A nanobody against a helical site on a leucine rich protein

A surface that mixes carboxylates with leucines and tyrosines poses two chemical problems at once. Acidic groups need hydrogen-bond donors to replace the water they lose on binding, while nonpolar groups need close packing. The target, a leucine rich protein from Streptococcus sp. DD13, presents such a surface, mostly on helices. Every structure here, and every gain, loss or preservation of binding, is computed rather than measured.

Target sequence: MESDLQAVFQEEQALLTSFQETSGTGQFVSYPNLLLWGVTNGASFPLIRRFLKTEILVNDEMSAIVETLWGNEGNMVKTAQDLYLHRNTLQYKLDKFYQRSGLNLKHLDDLALSYLLLLEK

Starting nanobody: DVQLVESGGGLVHPGGSLRLSCAASGRTFDLKGVGWFRQAPGKDREFVAAISLRTGKPYYADSVQGRFTISRDNDKNSVYLQMNSLKPEDTAVYYCAAGLRFSGYRRADKYDYWGRGTQVTVSS

Backbone model:
């Protein structure tokens, strides 16, 4: 458990270092955008990948929310309607997901990252 | 256009298994999802299962979770519904549906194409 947290931290540092080597050390990057860059550049971060995929895939409700948001181009109202949820209920579920994962699915980078992780085997 | 043909229905005893097939033909390359719905006599059509053709992720109604498995064959333009541990309550006409969008997979009104259905009867 504790050694896993150190390994995750080292994955984050290695990923940031690789990004800075490509993009310059003065560039600001959010955590979701760093991960998205990593996915699209073939970077290795297997522990973070596994954690995020678990948060998305083990819960059928979250994977349905991610797919439906993607299909509705981020439209919260249409997504709630399509899932038979009240808008406030959908917002609550997104907030809980943000607390668990650090990904805010109302932001396009976070949604794109989440959808890309669903496409992976 | 898209044509959907269901097959594999029939009569089975409780606890038995059936595998339904949905064969798609025509302009199928734009399809984003396939769903299975069922309608028992005198009841409304209800969602059973769906699969995203982009991600391959399956989704199920609570009443069939753990007993039914939806899958696809990428080479044959076909989607399958494996139905195990069948109960009398599963008796219905089963319909395959396909959509040009995968949004609202539980909603029949979000599907663009429908098959004619295949009867499944679970009876002792």
């Amino acid at each position: 458990m504790e050694s896993d947290l150190q390994a995750v931290f080292q994955e984050e540092q290695a990923l940031l270092t690789s990004f800075q080597e490509t993009s310059g050390t003065g560039q600001f990057v959010s955590y979701p955008n760093l991960l998205l860059w990593g996915v699209t550049n073939g970077a290795s971060f297997p522990l973070i990948r596994r954690f995020l995929k678990t948060e998305i895939l083990v819960n059928d409700e979250m994977s349905a929310i991610v797919e439906t948001l993607w299909g509705n181009e981020g439209n919260m109202v249409k997504t709630a309607q399509d899932l038979y949820l009240h808008r406030n209920t959908l917002q609550y579920k997104l907030d809980k997901f943000y607390q668990r994962s650090g990904l805010n699915l109302k932001h396009l980078d976070d949604l794109a990252l989440s959808y890309l992780l669903l496409l992976e085997k | 256009d898209v044509q959907l043909v269901e097959s594999g229905g029939g009569l089975v005893h409780p606890g038995g298994s059936l595998r339904l097939s949905c064969a798609a033909s025509g302009r199928t390359f734009d399809l984003k999802g396939v769903g299975w719905f069922r309608q028992a006599p005198g009841k409304d059509r209800e969602f059973v299962a769906a699969i995203s053709l982009r991600t391959g992720k399956p989704y199920y109604a609570d009443s069939v979770q753990g007993r039914f498995t939806i899958s696809r064959d990428n080479d044959k333009n076909s989607v399958y519904l494996q139905m195990n541990s069948l109960k009398p309550e599963d008796t219905a006409v089963y319909y395959c549906a396909a959509g040009l969008r995968f949004s609202g997979y539980r909603r029949a009104d979000k599907y663009d194409y429908w098959g004619r259905g295949t009867q499944v009867t679970v009876s002792s």

Numbering is sequential along each chain, not by an antibody scheme. In the starting model, the binder's CDR2 loop surrounds target Glu67, while CDR3 reaches to target Asp82 and Tyr84. Every edit is in the binder, and the parent sequence is the best design so far.

1. Introducing Tyr59Val and Arg106Tyr decreases predicted affinity. In the parent, Tyr59 of CDR2 hydrogen-bonds to target Glu67 and the Ser63 backbone and packs against Ala64, while Arg106 of CDR3 rests on target Tyr84. Valine lacks the reach and hydroxyl of tyrosine, but the mutant has no reliable pose, and neither edit can be singled out.

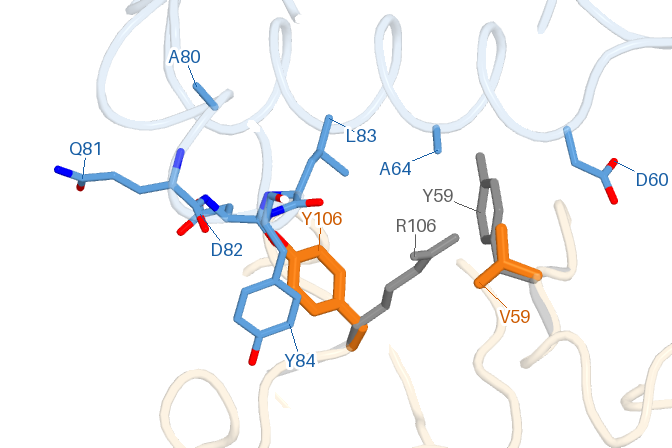
Tyr59Val and Arg106Tyr overlaid on the parent pose near target Ala64 and Tyr84, with old side chains gray, new ones orange and target residues blue. Here and below, any dashes link polar atoms that lie close in one sampled model; the text follows the consensus of the predictions, so the two can differ.

2. With Tyr59Pro and Phe102Gln, interaction with the target is predicted to be disfavoured. Both parent rings, including Phe102 in CDR3, lie against target Glu67. Removing them may uncover that side chain, and proline also constrains the backbone, although the new contacts are uncertain.

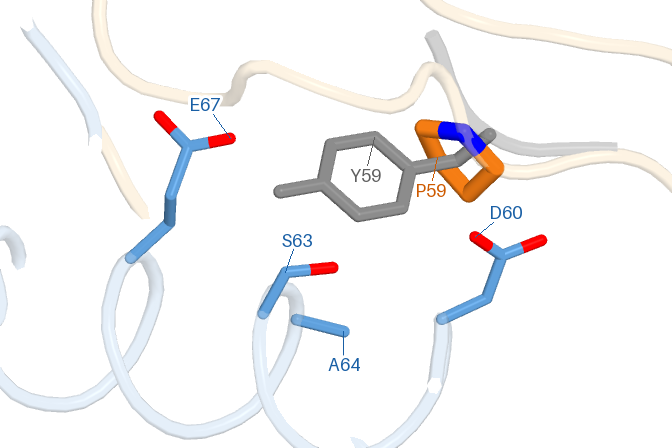
Tyr59Pro overlaid on the parent pose near target Ser63, Ala64 and Glu67.

3. Against the parent sequence, Phe29Asp with Ser103Thr is predicted to give a better binder. Position 29, in CDR1, has no lasting target contact with either residue. In CDR3, Ser103 only grazes the target, whereas Thr103 packs against target Gly71 and Asn72. The extra methyl group is a plausible cause, though this pair does not isolate it. Both edits are carried forward.

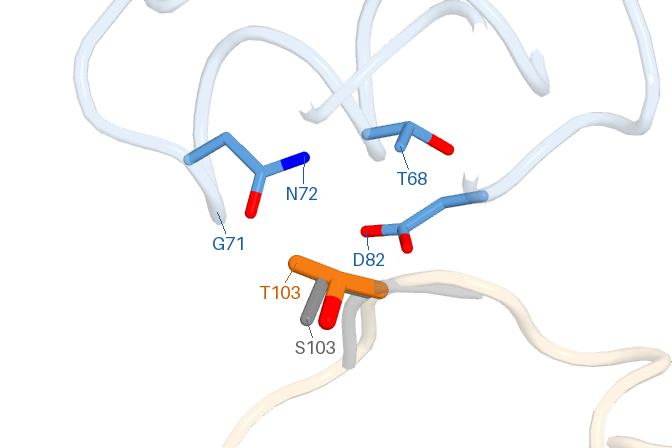
Ser103Thr beside target Thr68, Gly71, Asn72 and Asp82.

4. Introducing Lys57Arg and Tyr59Asp greatly decreases predicted affinity. In the parent, Lys57 of CDR2 forms a salt bridge with target Asp60, and Tyr59 bonds to target Glu67. Arginine keeps the charge, but aspartate would put a carboxylate near an acidic surface. Repulsion is only an inference, since the mutant cannot be placed with confidence.

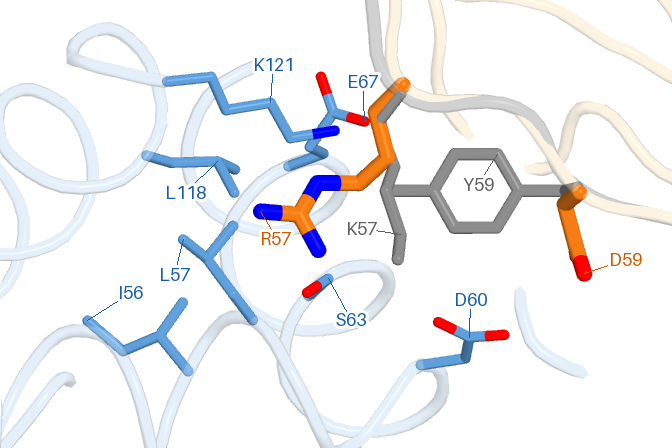
Lys57Arg and Tyr59Asp overlaid on the parent pose near target Asp60, Ser63 and Glu67.

5. With Ser52Lys and Tyr59Leu, the interaction is predicted to be strongly disfavoured, and no dependable pose emerges. The edits remove two CDR2 hydroxyls that bond to target Glu67. Lysine complements its charge but may be too long for the space serine occupies, and leucine's side chain cannot hydrogen-bond.

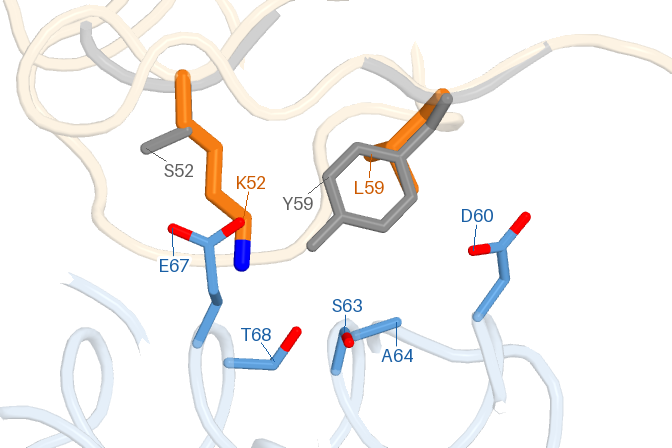
Ser52Lys and Tyr59Leu overlaid on the parent pose near target Ala64, Glu67 and Thr68.

6. Gly104Lys is predicted to make a much poorer binder than the parent sequence. Gly104, in CDR3, just brushes target Thr68 and Asp82, and the mutant's placement is unresolved. The nearby acid evidently does not compensate for the change, perhaps because there is no room for lysine or the loop needs glycine's flexibility.

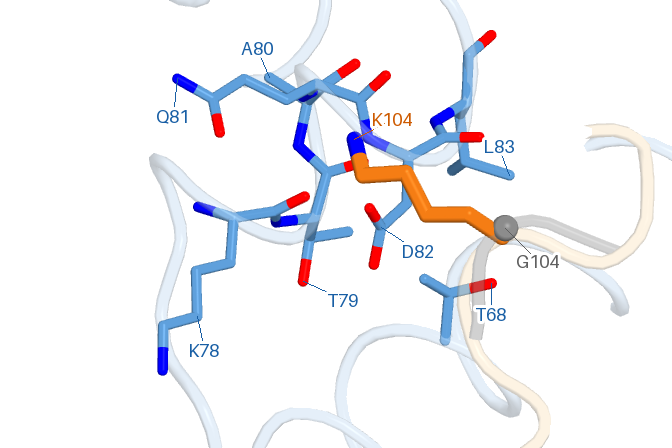
Gly104Lys overlaid on the parent pose near target Thr68, Lys78 and Asp82.

7. Introducing Lys57Arg and Thr103Tyr sharply lowers predicted affinity. The parent's Lys57 pairs with target Asp60, and Thr103 fits against target Gly71 and Asn72. An aromatic ring may crowd that close approach, but with an uncertain pose, arginine could also be responsible.

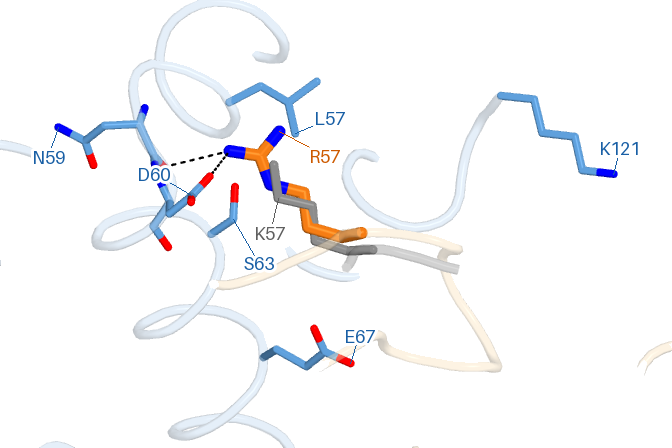
Lys57Arg near target Leu57, Asp60 and Ser63.

8. With Thr55Lys, the interaction is predicted to be heavily disfavoured. Thr55, in CDR2, hydrogen-bonds to target Glu67 while packing against target Tyr115 and Leu118. The mutant has no trustworthy pose. Threonine probably serves both polar and nonpolar neighbours in a way that a long, charged side chain cannot.

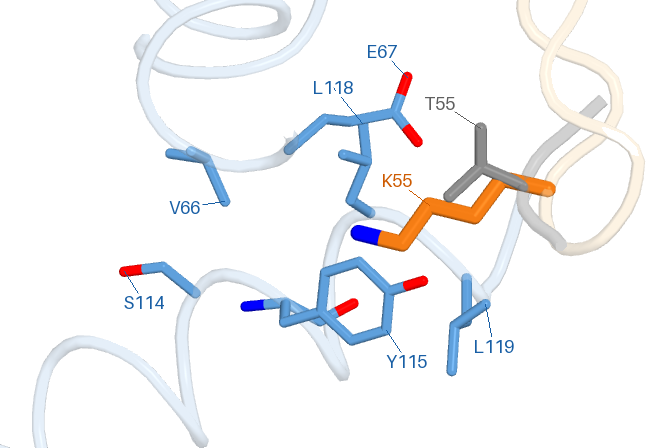
Thr55Lys overlaid on the parent pose near target Glu67, Tyr115 and Leu118.

9. Against the parent sequence, Lys57Tyr with Tyr59Asn is predicted to give a far poorer binder. The first edit removes the charge paired with target Asp60, and the second removes the ring on target Ala64 and Glu67. Asparagine may be too short to bond to Glu67, but the new contacts are unknown and the two effects inseparable.

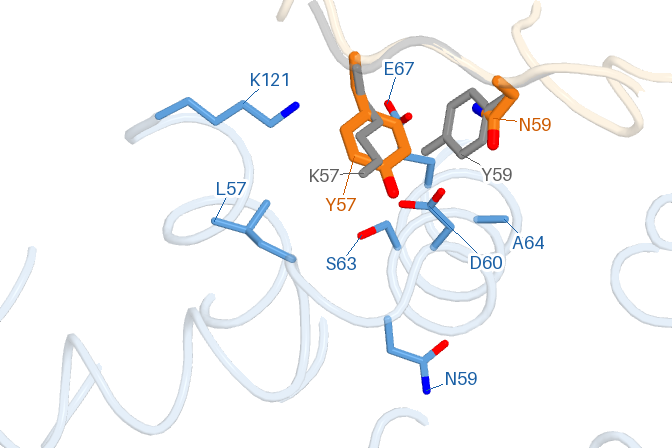
Lys57Tyr and Tyr59Asn overlaid on the parent pose near target Asp60, Ala64 and Glu67.

10. Introducing Arg101Ile and Arg107Lys into CDR3 greatly reduces predicted affinity, leaving the pose in doubt. In the parent, Arg101 bonds to the backbone of target Gly71. Arg107 bonds to the backbone of target Gln81, pairs with Asp82 and packs on Tyr84. Lysine may not reproduce all the contacts of a flat guanidinium group, and isoleucine's side chain offers no donor, so either edit could matter.

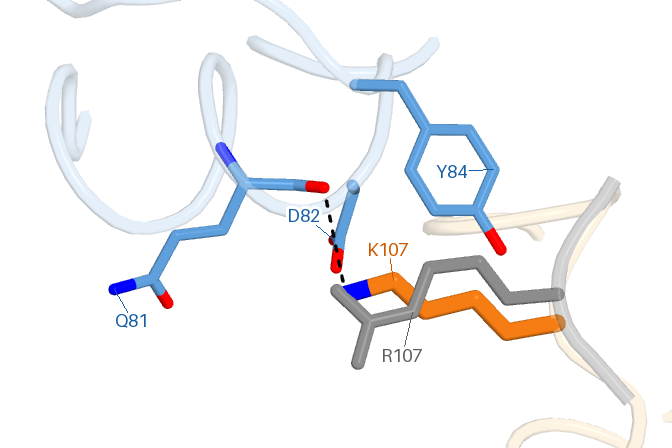
Arg107Lys beside target Gln81, Asp82 and Tyr84.

11. With Thr103Ser, the interaction is predicted to be disfavoured. Serine still touches target Gly71 but exchanges packing on Asn72 for a hydrogen bond, and the binder's Gly104 backbone gains a bond to target Asp82. This reversal isolates position 103 and suggests that threonine's packing, or its shaping of the loop, outweighs the added bonds.

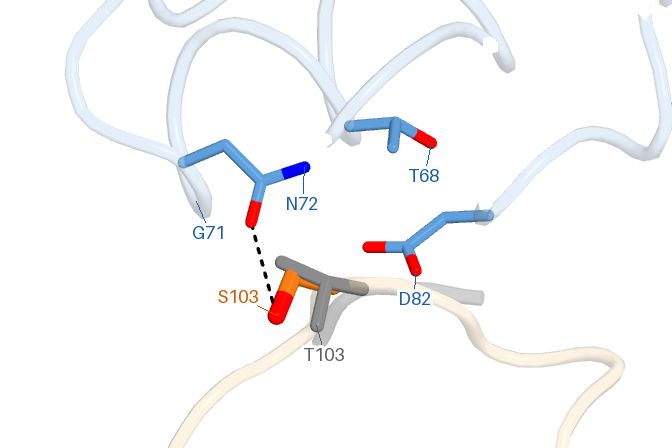
Thr103Ser beside target Thr68, Gly71, Asn72 and Asp82.

12. Phe102Tyr with Tyr105Phe is predicted to make a much poorer binder than the parent sequence. In the parent's CDR3, Phe102 lies on target Glu67, and Tyr105 on target Ala64 and Leu83. The edits only add one hydroxyl and remove another, yet the pose becomes unreliable. The known contacts do not explain this.

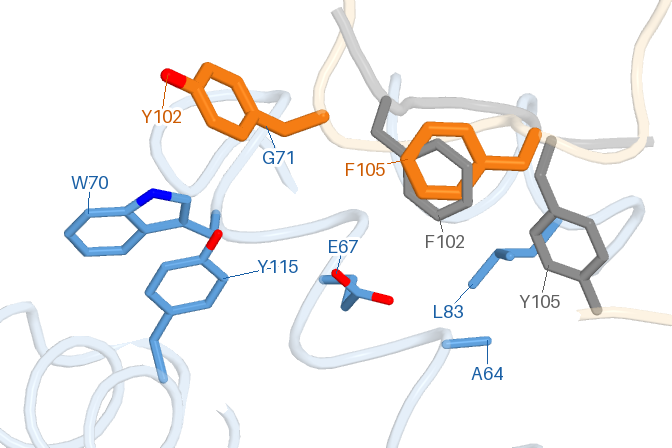
Phe102Tyr and Tyr105Phe overlaid on the parent pose near target Ala64, Glu67 and Leu83.

13. Introducing Ser52Asp and Thr103Trp causes a large fall in predicted affinity. Aspartate replaces a donor to target Glu67 with a like charge, and tryptophan adds bulk where threonine meets target Gly71 and Asn72. Repulsion and crowding are both plausible, but no firm pose distinguishes them.

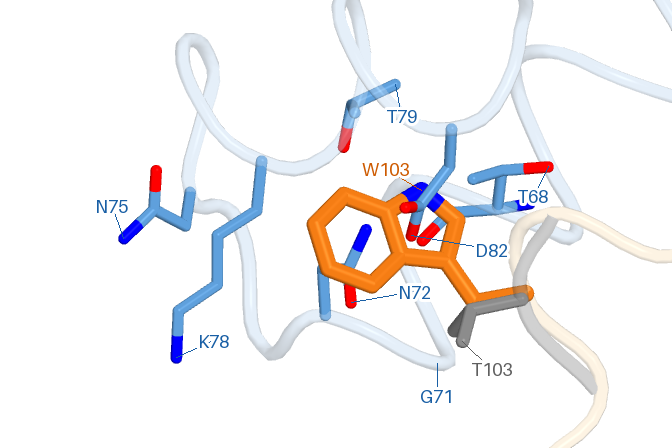
Thr103Trp overlaid on the parent pose near target Gly71, Asn72 and Asp82.

14. With Arg54Lys and Arg106Tyr, the interaction is predicted to be strongly disfavoured, and the mutant's position is uncertain. Arg54, in CDR2, only skims target Tyr115 and Leu119, while Arg106 packs on target Tyr84. Arg106Tyr now appears in two weaker mutants, which casts suspicion on it, though it is never tried alone.

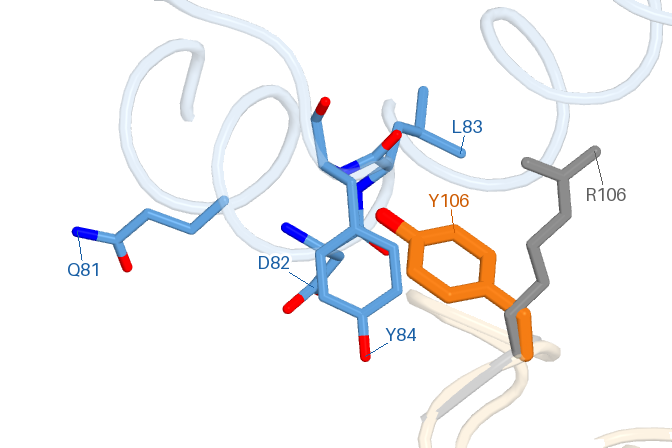
Arg106Tyr overlaid on the parent pose near target Asp82, Leu83 and Tyr84.

15. Against the parent sequence, Gly56Asn is predicted to leave binding about the same. Gly56, in CDR2, scarcely meets target Lys121, and asparagine makes no sustained contact, which may explain the tolerance. The binder's Arg101 gains a bond to target Asn72 without evident benefit. The edit is not retained.

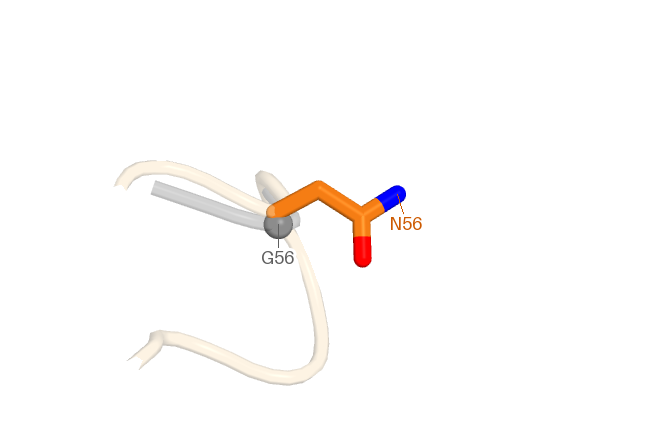
Gly56Asn, with no target residue close enough to be drawn.

16. Introducing Lys57Leu increases predicted affinity. The salt bridge to target Asp60 disappears, and the new leucine packs against the target's own Leu57 and Leu118. The binder's Tyr59 also gains a hydrogen bond to target Ser63. Burying leucine against leucine probably repays more than an ion pair that competes with water. The edit is carried forward.

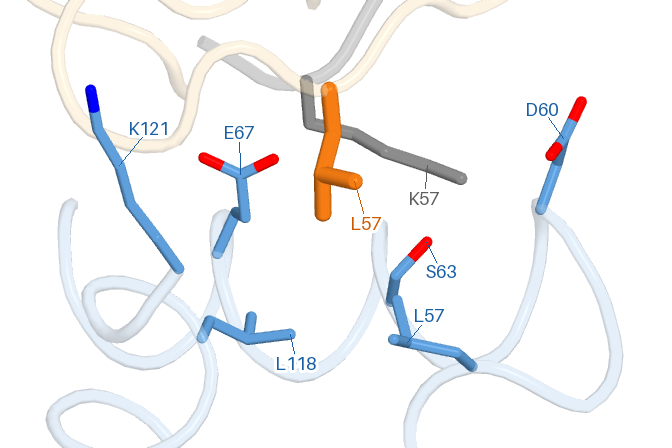
Binder Lys57Leu beside target Leu57, Asp60 and Leu118.

17. With Arg54Asn and Arg101Lys, the interaction is predicted to be favoured. Asn54 hydrogen-bonds to target Tyr115, which arginine hardly reached. Lys101 gives up arginine's bonds to target Gly71 and Asn72 and sits near the like-charged target Lys78. Elsewhere, the binder's Thr103 gains a bond to target Asp82, while Arg107 loses its salt bridge there. The new bonds may outweigh these costs, but neither edit can take sole credit. Both are kept.

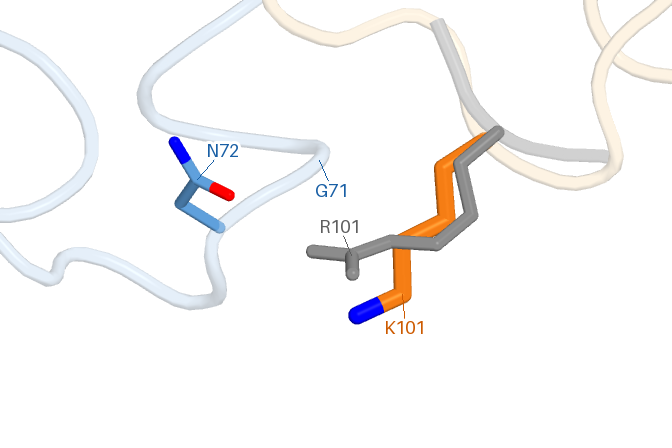
Arg101Lys beside target Gly71 and Asn72.

The best design overall carries Phe29Asp, Arg54Asn, Lys57Leu, Arg101Lys and Ser103Thr. It is predicted to bind far better than the starting nanobody, with a confidently modelled interface.

Final sequence: DVQLVESGGGLVHPGGSLRLSCAASGRTDDLKGVGWFRQAPGKDREFVAAISLNTGLPYYADSVQGRFTISRDNDKNSVYLQMNSLKPEDTAVYYCAAGLKFTGYRRADKYDYWGRGTQVTVSS

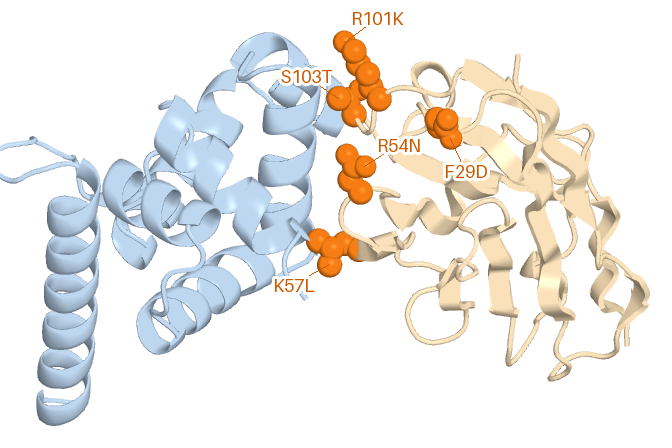
The final complex, with the target pale blue, the binder pale orange and side chains that differ from the start as orange spheres.

The predictions favour a binder that surrounds target Glu67 with hydroxyls from Ser52, Thr55 and Tyr59 and covers it with Phe102. Every mutant altering these residues fares worse, although only Thr55 is changed alone. Single edits support leucine at binder position 57, against target Leu57 and Leu118, and threonine at 103, against target Gly71 and Asn72. Less directly, the models favour asparagine at 54 for target Tyr115, Tyr105 on target Ala64, and the binder's Arg106, Arg107 and Lys110 along target residues 81 to 84.

The predictions argue against lysine at binder positions 55 and 104 and, on evidence from paired edits only, against acids near target Glu67 or large rings at 103. Although the site is acidic, it appears to reward compact donors and well-fitted nonpolar groups more than added positive charge.